# Mutations in a minibinder against CcmA

The target is the cytochrome c biogenesis ATP-binding export protein CcmA from Pseudomonadota.

Target sequence: MTTALLNAQGLACTRGNQRLFSDINLQLGAGQWLYLQGENGAGKTSLLRILAGLTLPTEGNVLWQDSPIGKQRSQYHQDLLYIGHHAGLKEDLTLTENLRAQLAIDGIQASAAAIRDALTRMGLGKRQHLPARVLSAGQKRRGLLARALLRPAKLWILDEPFNALDVQAIAQVQNLLKTHLAQGGLLVLTSHQTPDLGQDAAGFILNLSGAR

Starting binder sequence: MEYASAELFKDAKEQYLEAIKNGEISPSDSVPIFEAWLARVKAMIKKSDGEEREKFIKLKKDYEAFIALLKRLAQ

Predicted complex (target, then binder):
Amino acid sequence: MTTALLNAQGLACTRGNQRLFSDINLQLGAGQWLYLQGENGAGKTSLLRILAGLTLPTEGNVLWQDSPIGKQRSQYHQDLLYIGHHAGLKEDLTLTENLRAQLAIDGIQASAAAIRDALTRMGLGKRQHLPARVLSAGQKRRGLLARALLRPAKLWILDEPFNALDVQAIAQVQNLLKTHLAQGGLLVLTSHQTPDLGQDAAGFILNLSGAR
Amino acid sequence: MEYASAELFKDAKEQYLEAIKNGEISPSDSVPIFEAWLARVKAMIKKSDGEEREKFIKLKKDYEAFIALLKRLAQ
């Protein structure tokens, strides 16, 4: 029996005059993941931003550990890793400099060795000192994800984490996600392809295309 | 502060030489990057004294030598 840690109750979202979705309910506990599906324009990014506390829903509530996220924003953001659609690296900084700057915003100091290890685990150890502008889109995506290894966060909300990755890089990211789930973490993601996160973690599907 | 370390400079030098060999970055594009890092090392020299300052002075010289190499390669 798994106690829900993330709880969304009756969520609705309107953009302009169009209701993107309504009455969205979900519960997610330790080691569980949610695969968010839907057509482009169905509100996937809006739902991720609502769950991350970056946008207010038109109706409903998001609770983290039985408390509304709006009453605990600082604590919620410490428990949350959000990598959204527009997440990017500073193009003139190295991967090391990008990670250092992001961790500093989070109040975290990491050793040079820890940063090197995180980038090596993401297959970027030999590129850590190059400016981000010379990296491929897939290398940049993995660079953004390396933050997950340096910043503890119980809940991961990832918008298209596999985008622009080749087969080997997809496997590396899938292993990162599997390890997170095995350690009791929670995961919400979008993806154009069905992720392979193993049989041991309970995965749920939420499809927004019918919720207009 | 990030590249005010001899260890990180040594790593960066190796990565840039390999990337230049492979055509991933040019020597001319690399020069301003190392110059920006050198400026940080110079700032640390002004803020430090004793043994710590001597380490930064040595690092400054290492940066200057590598930048000179990059400029020669850019010609």
């Amino acid at each position: 029996m798994t106690t829900a840690l993330l709880n969304a109750q009756g969520l609705a979202c309107t953009r302009g005059n169009q209701r993107l979705f309504s009455d969205i309910n979900l519960q997610l506990g330790a080691g569980q993941w949610l695969y968010l599906q839907g057509e482009n324009g169905a509100g996937k990014t809006s739902l991720l931003r609502i769950l991350a506390g970056l946008t207010l829903p038109t109706e409903g509530n998001v609770l983290w550990q039985d408390s509304p996220i709006g009453k605990q924003r600082s604590q919620y953001h410490q428990d949350l890793l959000y990598i959204g659609h527009h997440a990017g690296l500073k193009e003139d900084l190295t991967l090391t400099e990008n990670l250092r700057a992001q961790l500093a915003i989070d109040g975290i100091q990491a050793s040079a060795a820890a940063i090197r290890d995180a980038l090596t685990r993401m297959g970027l150890g030999k590129r850590q000192h190059l400016p981000a502008r010379v990296l491929s889109a897939g290398q940049k995506r993995r660079g953004l994800l390396a933050r997950a290894l340096l910043r503890p966060a119980k809940l991961w909300i990832l918008d298209e984490p596999f985008n622009a990755l080749d087969v080997q890089a997809i496997a590396q990211v899938q292993n990162l996600l599997k390890t997170h789930l095995a350690q009791g973490g929670l995961l919400v993601l979008t993806s154009h392809q069905t992720p392979d996160l193993g049989q041991d973690a309970a995965g749920f599907i939420l499809n927004l295309s019918g919720a207009r | 502060m990030e590249y005010a370390s001899a260890e990180l400079f040594k790593d960066a030098k190796e990565q840039y030489l390999e990337a230049i060999k492979n055509g991933e970055i040019s020597p001319s594009d690399s020069v301003p990057i190392f110059e920006a890092w050198l400026a940080r090392v110079k700032a640390m020299i002004k803020k430090s004294d004793g043994e710590e300052r001597e380490k930064f002075i040595k690092l400054k010289k290492d940066y200057e030598a590598f930048i000179a190499l990059l400029k020669r390669l850019a010609q």

All structures and binding effects described here come from computation rather than experiment.

1. Mutating binder alanine 4 to valine is predicted to be advantageous, and the variant becomes the reference, the best design so far on which each trial is built and judged. Neither side chain at this loop position makes a lasting target contact. Nearby, binder Glu2 gains packing against target Glu97, so the benefit may be indirect.

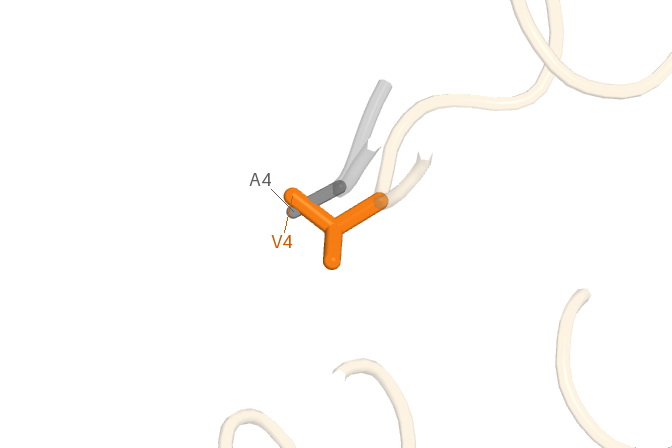
Alanine 4 to valine, with the old side chain gray and the new one orange; target residues, blue in close-ups, are too distant to appear here. Throughout, dashed lines are the polar contacts of just the one model drawn; only those that persist from model to model count as bonds in the text.

2. Leucine 8 to phenylalanine, in the first helix, is predicted to be tolerated without clear gain, and the reference is unchanged. Leucine only grazes target His129, whereas the larger ring rests against it. Other contacts are traded and may cancel out: for example, binder Tyr3 gains a hydrogen bond to target Glu97 but loses its hold on target Thr94.

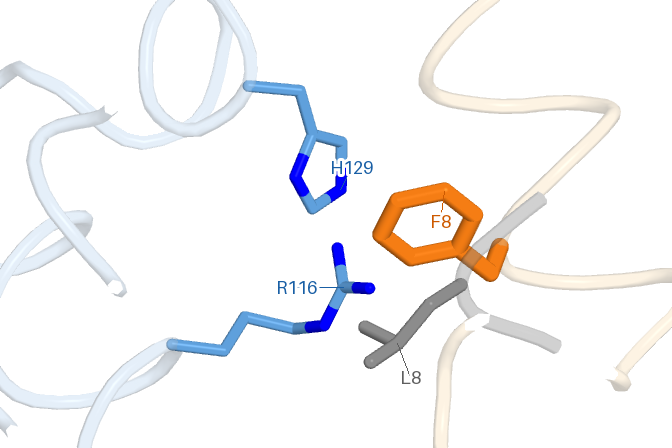
Leucine 8 to phenylalanine, with target Arg116 and His129.

3. With glutamate 7 to serine and alanine 12 to glycine, the design is predicted to bind far worse, and both mutations are discarded. In the reference, these first-helix residues form a salt bridge with target Arg116 and pack against target His129, respectively. The variant cannot be placed reliably on the target. The lost charge, the lost methyl group or a helix loosened by glycine could each contribute.

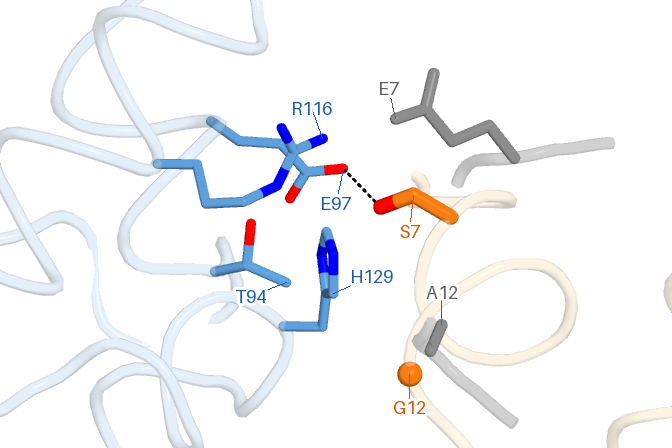
Glutamate 7 to serine and alanine 12 to glycine, with target Thr94, Glu97, Arg116 and His129.

4. Glutamate 2 to arginine decreases predicted affinity and is not kept. From the binder's N-terminal loop, glutamate lies against target Thr96 and Glu97 and pairs with target Arg100. Arginine holds none of these contacts, plausibly because a positive side chain cannot pair with another arginine. Binder Asp11 also loses its packing with target His129, and binder Arg40 its salt bridge with target Glu97.

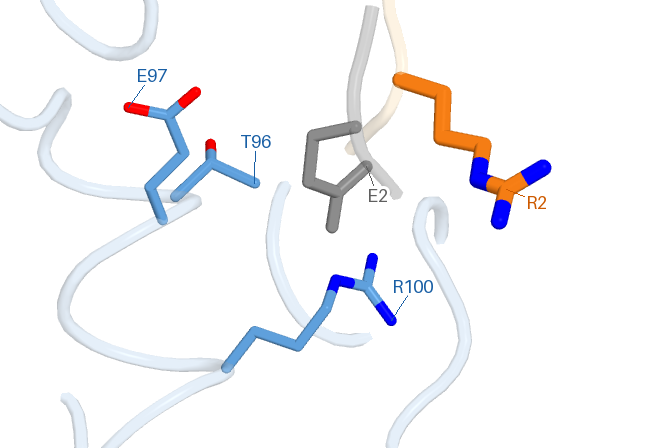
Glutamate 2 to arginine, with target Thr96, Glu97 and Arg100.

5. Glutamate 2 to asparagine is inferior by the score, so the glutamate stays. The shorter, neutral amide only brushes target Arg100, without the former packing or salt bridge. Together with trial 4, this suggests that avoiding a positive charge is not enough, and that the site favors an acid long enough to reach its partner.

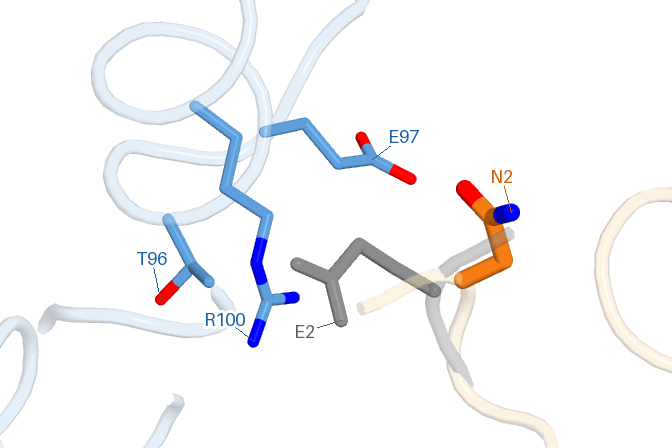
Glutamate 2 to asparagine, with target Thr96, Glu97 and Arg100.

6. Arginine 40 to glycine, in the second helix, increases predicted affinity and is carried into the reference. The arginine forms a salt bridge with target Glu97, while glycine makes no persistent contact and nothing is gained elsewhere. The contacts do not explain the improvement, but this salt bridge is evidently dispensable in the model.

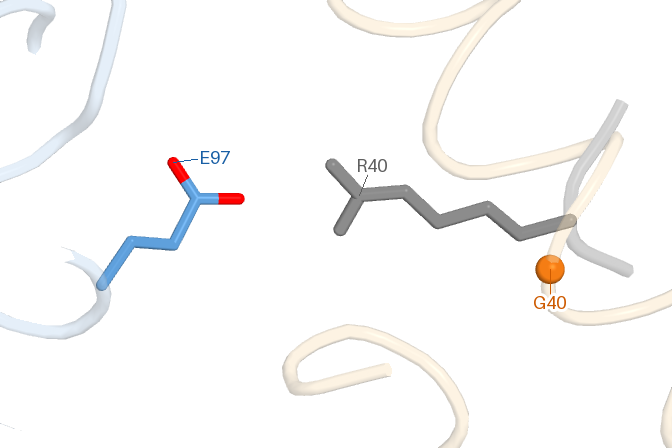
Arginine 40 to glycine, with target Glu97.

7. Leucine 8 to tyrosine, combined with glutamate 24 to aspartate, is predicted to be strongly damaging, and neither is retained. Binder Leu8 now packs against target Ala112, whereas tyrosine packs against target His129 and hydrogen-bonds to it. In the loop after the first helix, Asp24 preserves the salt bridge to target Arg127. Binder Glu2 shifts its packing from target Thr96 to Ala112, and binder Tyr3 disengages from target Thr94. That last loss is tolerated in trial 2, so the cause remains unclear, and neither mutation can be singled out.

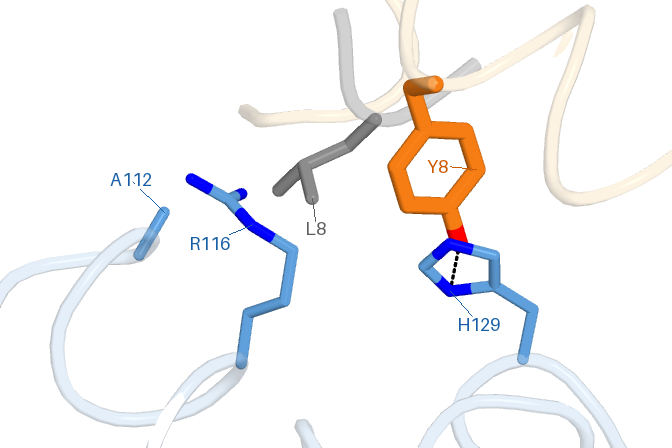
Leucine 8 to tyrosine, with target Ala112, Arg116 and His129.

8. Glutamate 7 to phenylalanine with tryptophan 37 to arginine sharply decreases predicted affinity, leaving the reference in place. Phenylalanine reduces the salt bridge with target Arg116 to a glancing contact. In the second helix, Trp37 packs against target Thr94 and hydrogen-bonds to target Glu97; arginine instead bonds to the backbone of target His129. Binder Tyr3 also loses its Thr94 contacts and its packing with Glu97. Disruption of either the salt bridge or this aromatic patch could account for the result.

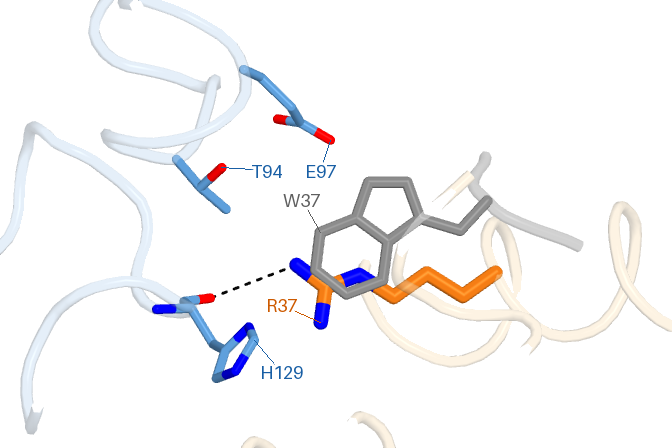
Tryptophan 37 to arginine, with target Thr94, Glu97 and His129.

9. The pair serine 5 to threonine and proline 32 to arginine is superior by the score, and both enter the reference. Loop position 5 has no stable target contact before or after, and Pro32 in the second helix has none either. Arg32 lies near target Arg133, normally an unfavorable meeting of like charges, but binder Asp29 gains a salt bridge to that same residue. Replacing proline may let the helix adjust to present Asp29, although the trial does not separate the two mutations.

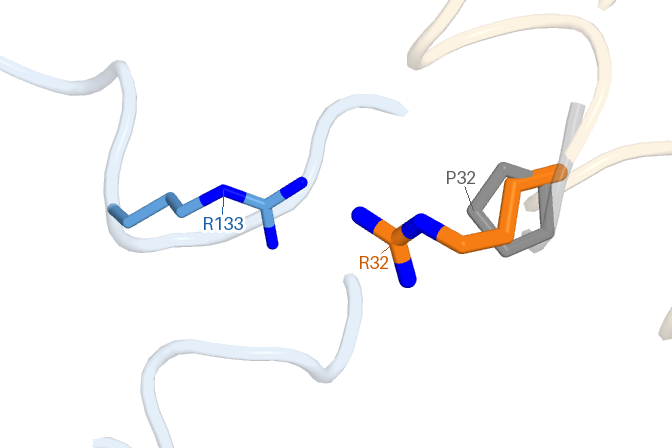
Proline 32 to arginine, with target Arg133.

10. Glutamine 15 to tryptophan is predicted to be highly damaging and is dropped. From the first helix, glutamine hydrogen-bonds to the backbone of target Gly125, Gln128 and His129 and packs against Lys126, Arg127 and His129 in the same target loop. No dependable bound arrangement emerges for the variant. A bulky indole probably cannot fit this loop or reproduce the amide's hydrogen bonds.

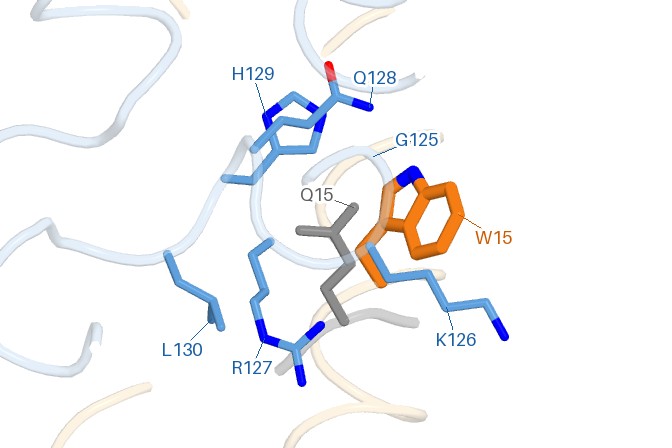
Glutamine 15 to tryptophan, with the target segment from Gly125 to Leu130.

11. With tyrosine 16 to lysine, the design is predicted to bind much worse, and the reference stands. This first-helix tyrosine hydrogen-bonds to the backbone of target His129 and lies against target His129, Leu130 and Pro131. The variant's position on the target is uncertain, but a flexible, charged chain is probably a poor substitute for a ring on this largely nonpolar surface.

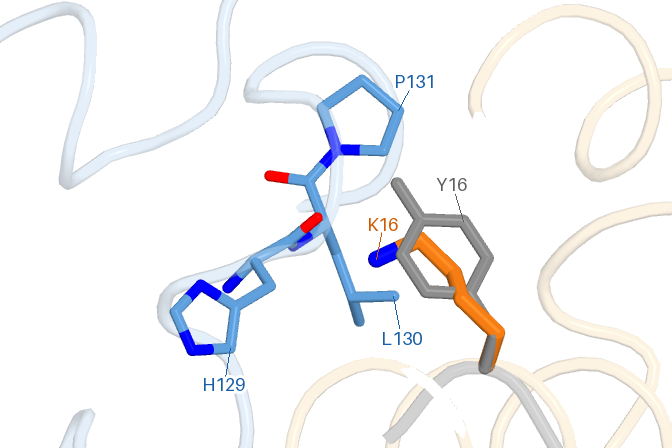
Tyrosine 16 to lysine, with the variant overlaid on the earlier design's pose beside target His129, Leu130 and Pro131.

12. Aspartate 11 to tryptophan with glutamine 15 to aspartate is far inferior by the score and is set aside. Asp11, in the first helix, only skims target Arg116, Gln128 and His129, whereas Gln15 bonds to the target loop's backbone. The modelled complex is too uncertain to assign new contacts. Aspartate is shorter than glutamine and cannot donate hydrogen bonds as an amide does, which may explain the loss, though added bulk at position 11 could also matter.

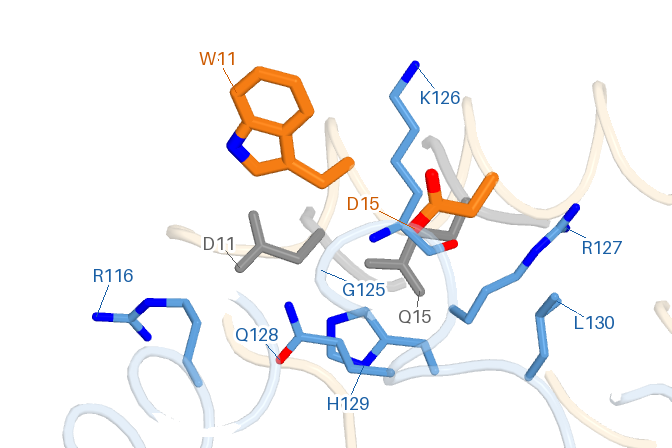
Aspartate 11 to tryptophan and glutamine 15 to aspartate, with target Arg116 and Gly125 through Leu130.

13. Tyrosine 16 to glutamine greatly decreases predicted affinity, so tyrosine is retained. Glutamine keeps the hydrogen bond to the backbone of target His129 and still meets target Leu130, but no longer packs against His129 or Pro131. New packing between binder Trp37 and target Glu97 does not compensate. Read with trial 11, this suggests that the ring's broad surface matters and the hydrogen bond alone is insufficient.

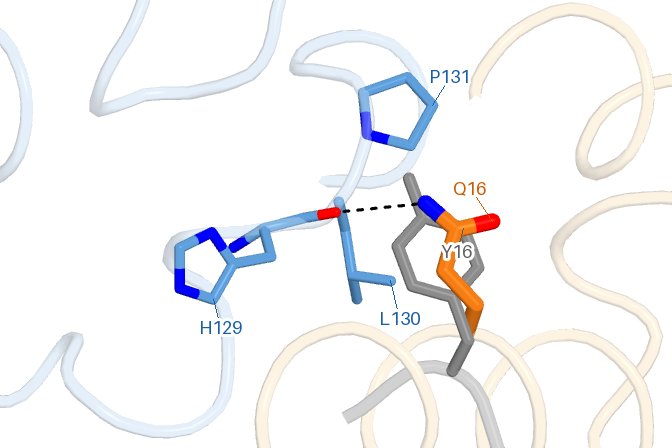
Tyrosine 16 to glutamine, with target His129, Leu130 and Pro131.

14. Alanine 12 to glutamine is predicted to be severely damaging and is not adopted. Both residues pack against target His129, and binder Leu8 and Gln15 gain packing with target His129 and Leu130, respectively. However, binder Glu2 stops packing against target Thr96 and Glu97, and binder Tyr3 loses its hydrogen bond to target Thr94. The larger side chain may act as a wedge, shifting the binder where alanine allows a close approach.

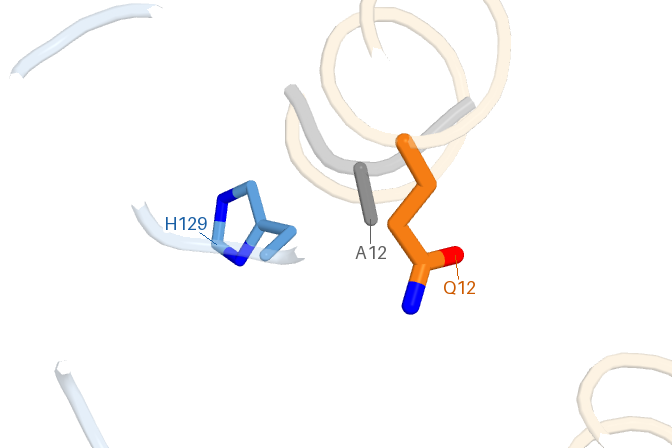
Alanine 12 to glutamine, with target His129.

15. With glutamate 2 to aspartate and isoleucine 33 to threonine, the design is predicted to bind far worse, and both are rejected. Aspartate keeps the charge but loses the contacts with target Thr96, Glu97 and Arg100, consistent with a need for reach. In the second helix, the smaller, more polar threonine gives up isoleucine's packing against target Pro131. How the penalty divides between them is unknown.

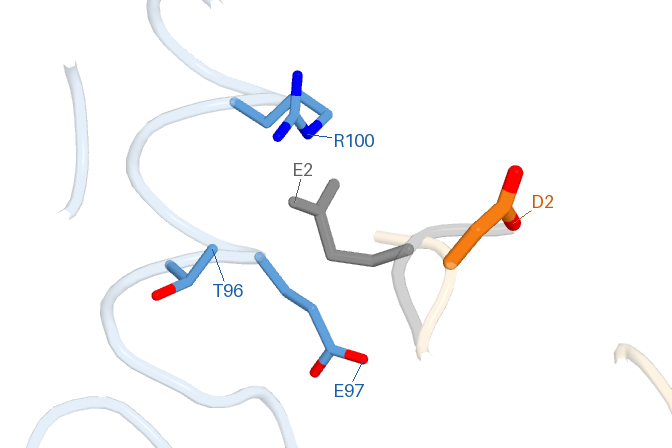
Glutamate 2 to aspartate, with target Thr96, Glu97 and Arg100.

16. Leucine 8 to glycine decreases predicted affinity, and the leucine remains. In this reference, leucine makes only marginal contact with target Ala112 and His129, and glycine with His129 alone. Binder Val4 and Gln15 gain packing with target His129 and Leu130, respectively, while binder Glu2 parts from target Thr96 and binder Tyr3 from target Thr94. Since phenylalanine is tolerated here, a sizeable hydrophobic residue may support the first helix in a way glycine cannot.

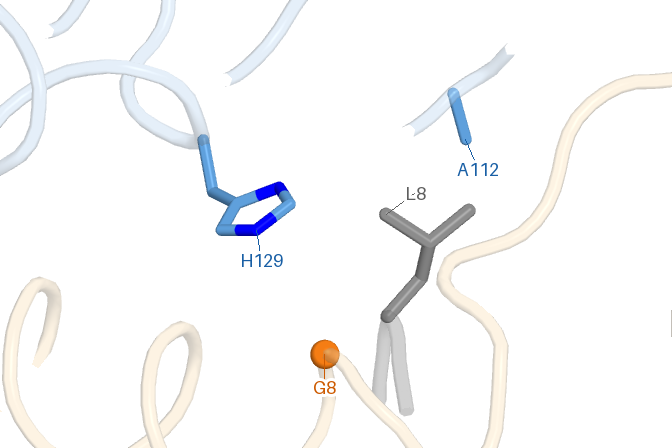
Leucine 8 to glycine, with target Ala112 and His129.

The best design is that of trial 9, which carries alanine 4 to valine, serine 5 to threonine, proline 32 to arginine and arginine 40 to glycine. It is predicted to bind far better than the starting design, and its interface is modelled with confidence.

Final binder sequence: MEYVTAELFKDAKEQYLEAIKNGEISPSDSVRIFEAWLAGVKAMIKKSDGEEREKFIKLKKDYEAFIALLKRLAQ

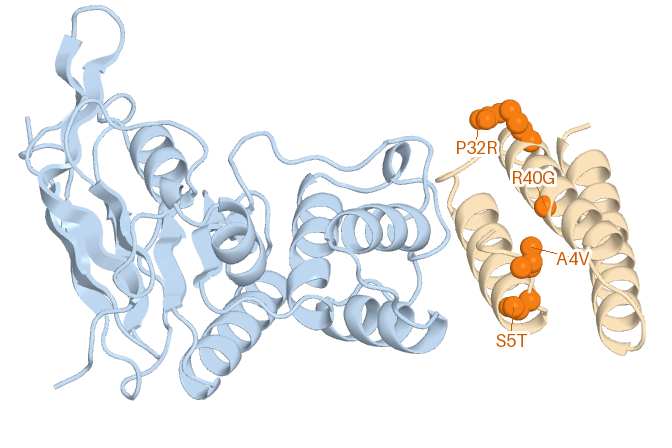
The whole final complex, with the target pale blue, the binder pale orange and side chains that differ from the start as orange spheres.

The predictions favor a binder that fits closely around the target loop from Gly125 to Pro131, especially His129. The clearest preferences on the binder are glutamine at 15 for hydrogen bonds to the target backbone, tyrosine at 16 for aromatic packing, and a small alanine at 12. At a second patch, they favor a long acidic side chain at binder position 2 to reach target Arg100.

Binder Tyr3 and Trp37 add hydrogen-bonding aromatic groups against target Thr94 and Glu97, while the nonpolar Ala19, Ile25 and Ile33 cover target Leu130 and Pro131. Binder Glu7, Glu24 and Asp29 pair with target Arg116, Arg127 and Arg133, respectively. These contacts appear worth keeping, though no trial tests them individually.

The predictions argue against added bulk at binder positions 12 and 15, loss of the ring at 16, a shorter or positive side chain at 2, and glycine at 8. The predicted gains come from mutations outside the main contact positions that leave the central interactions intact.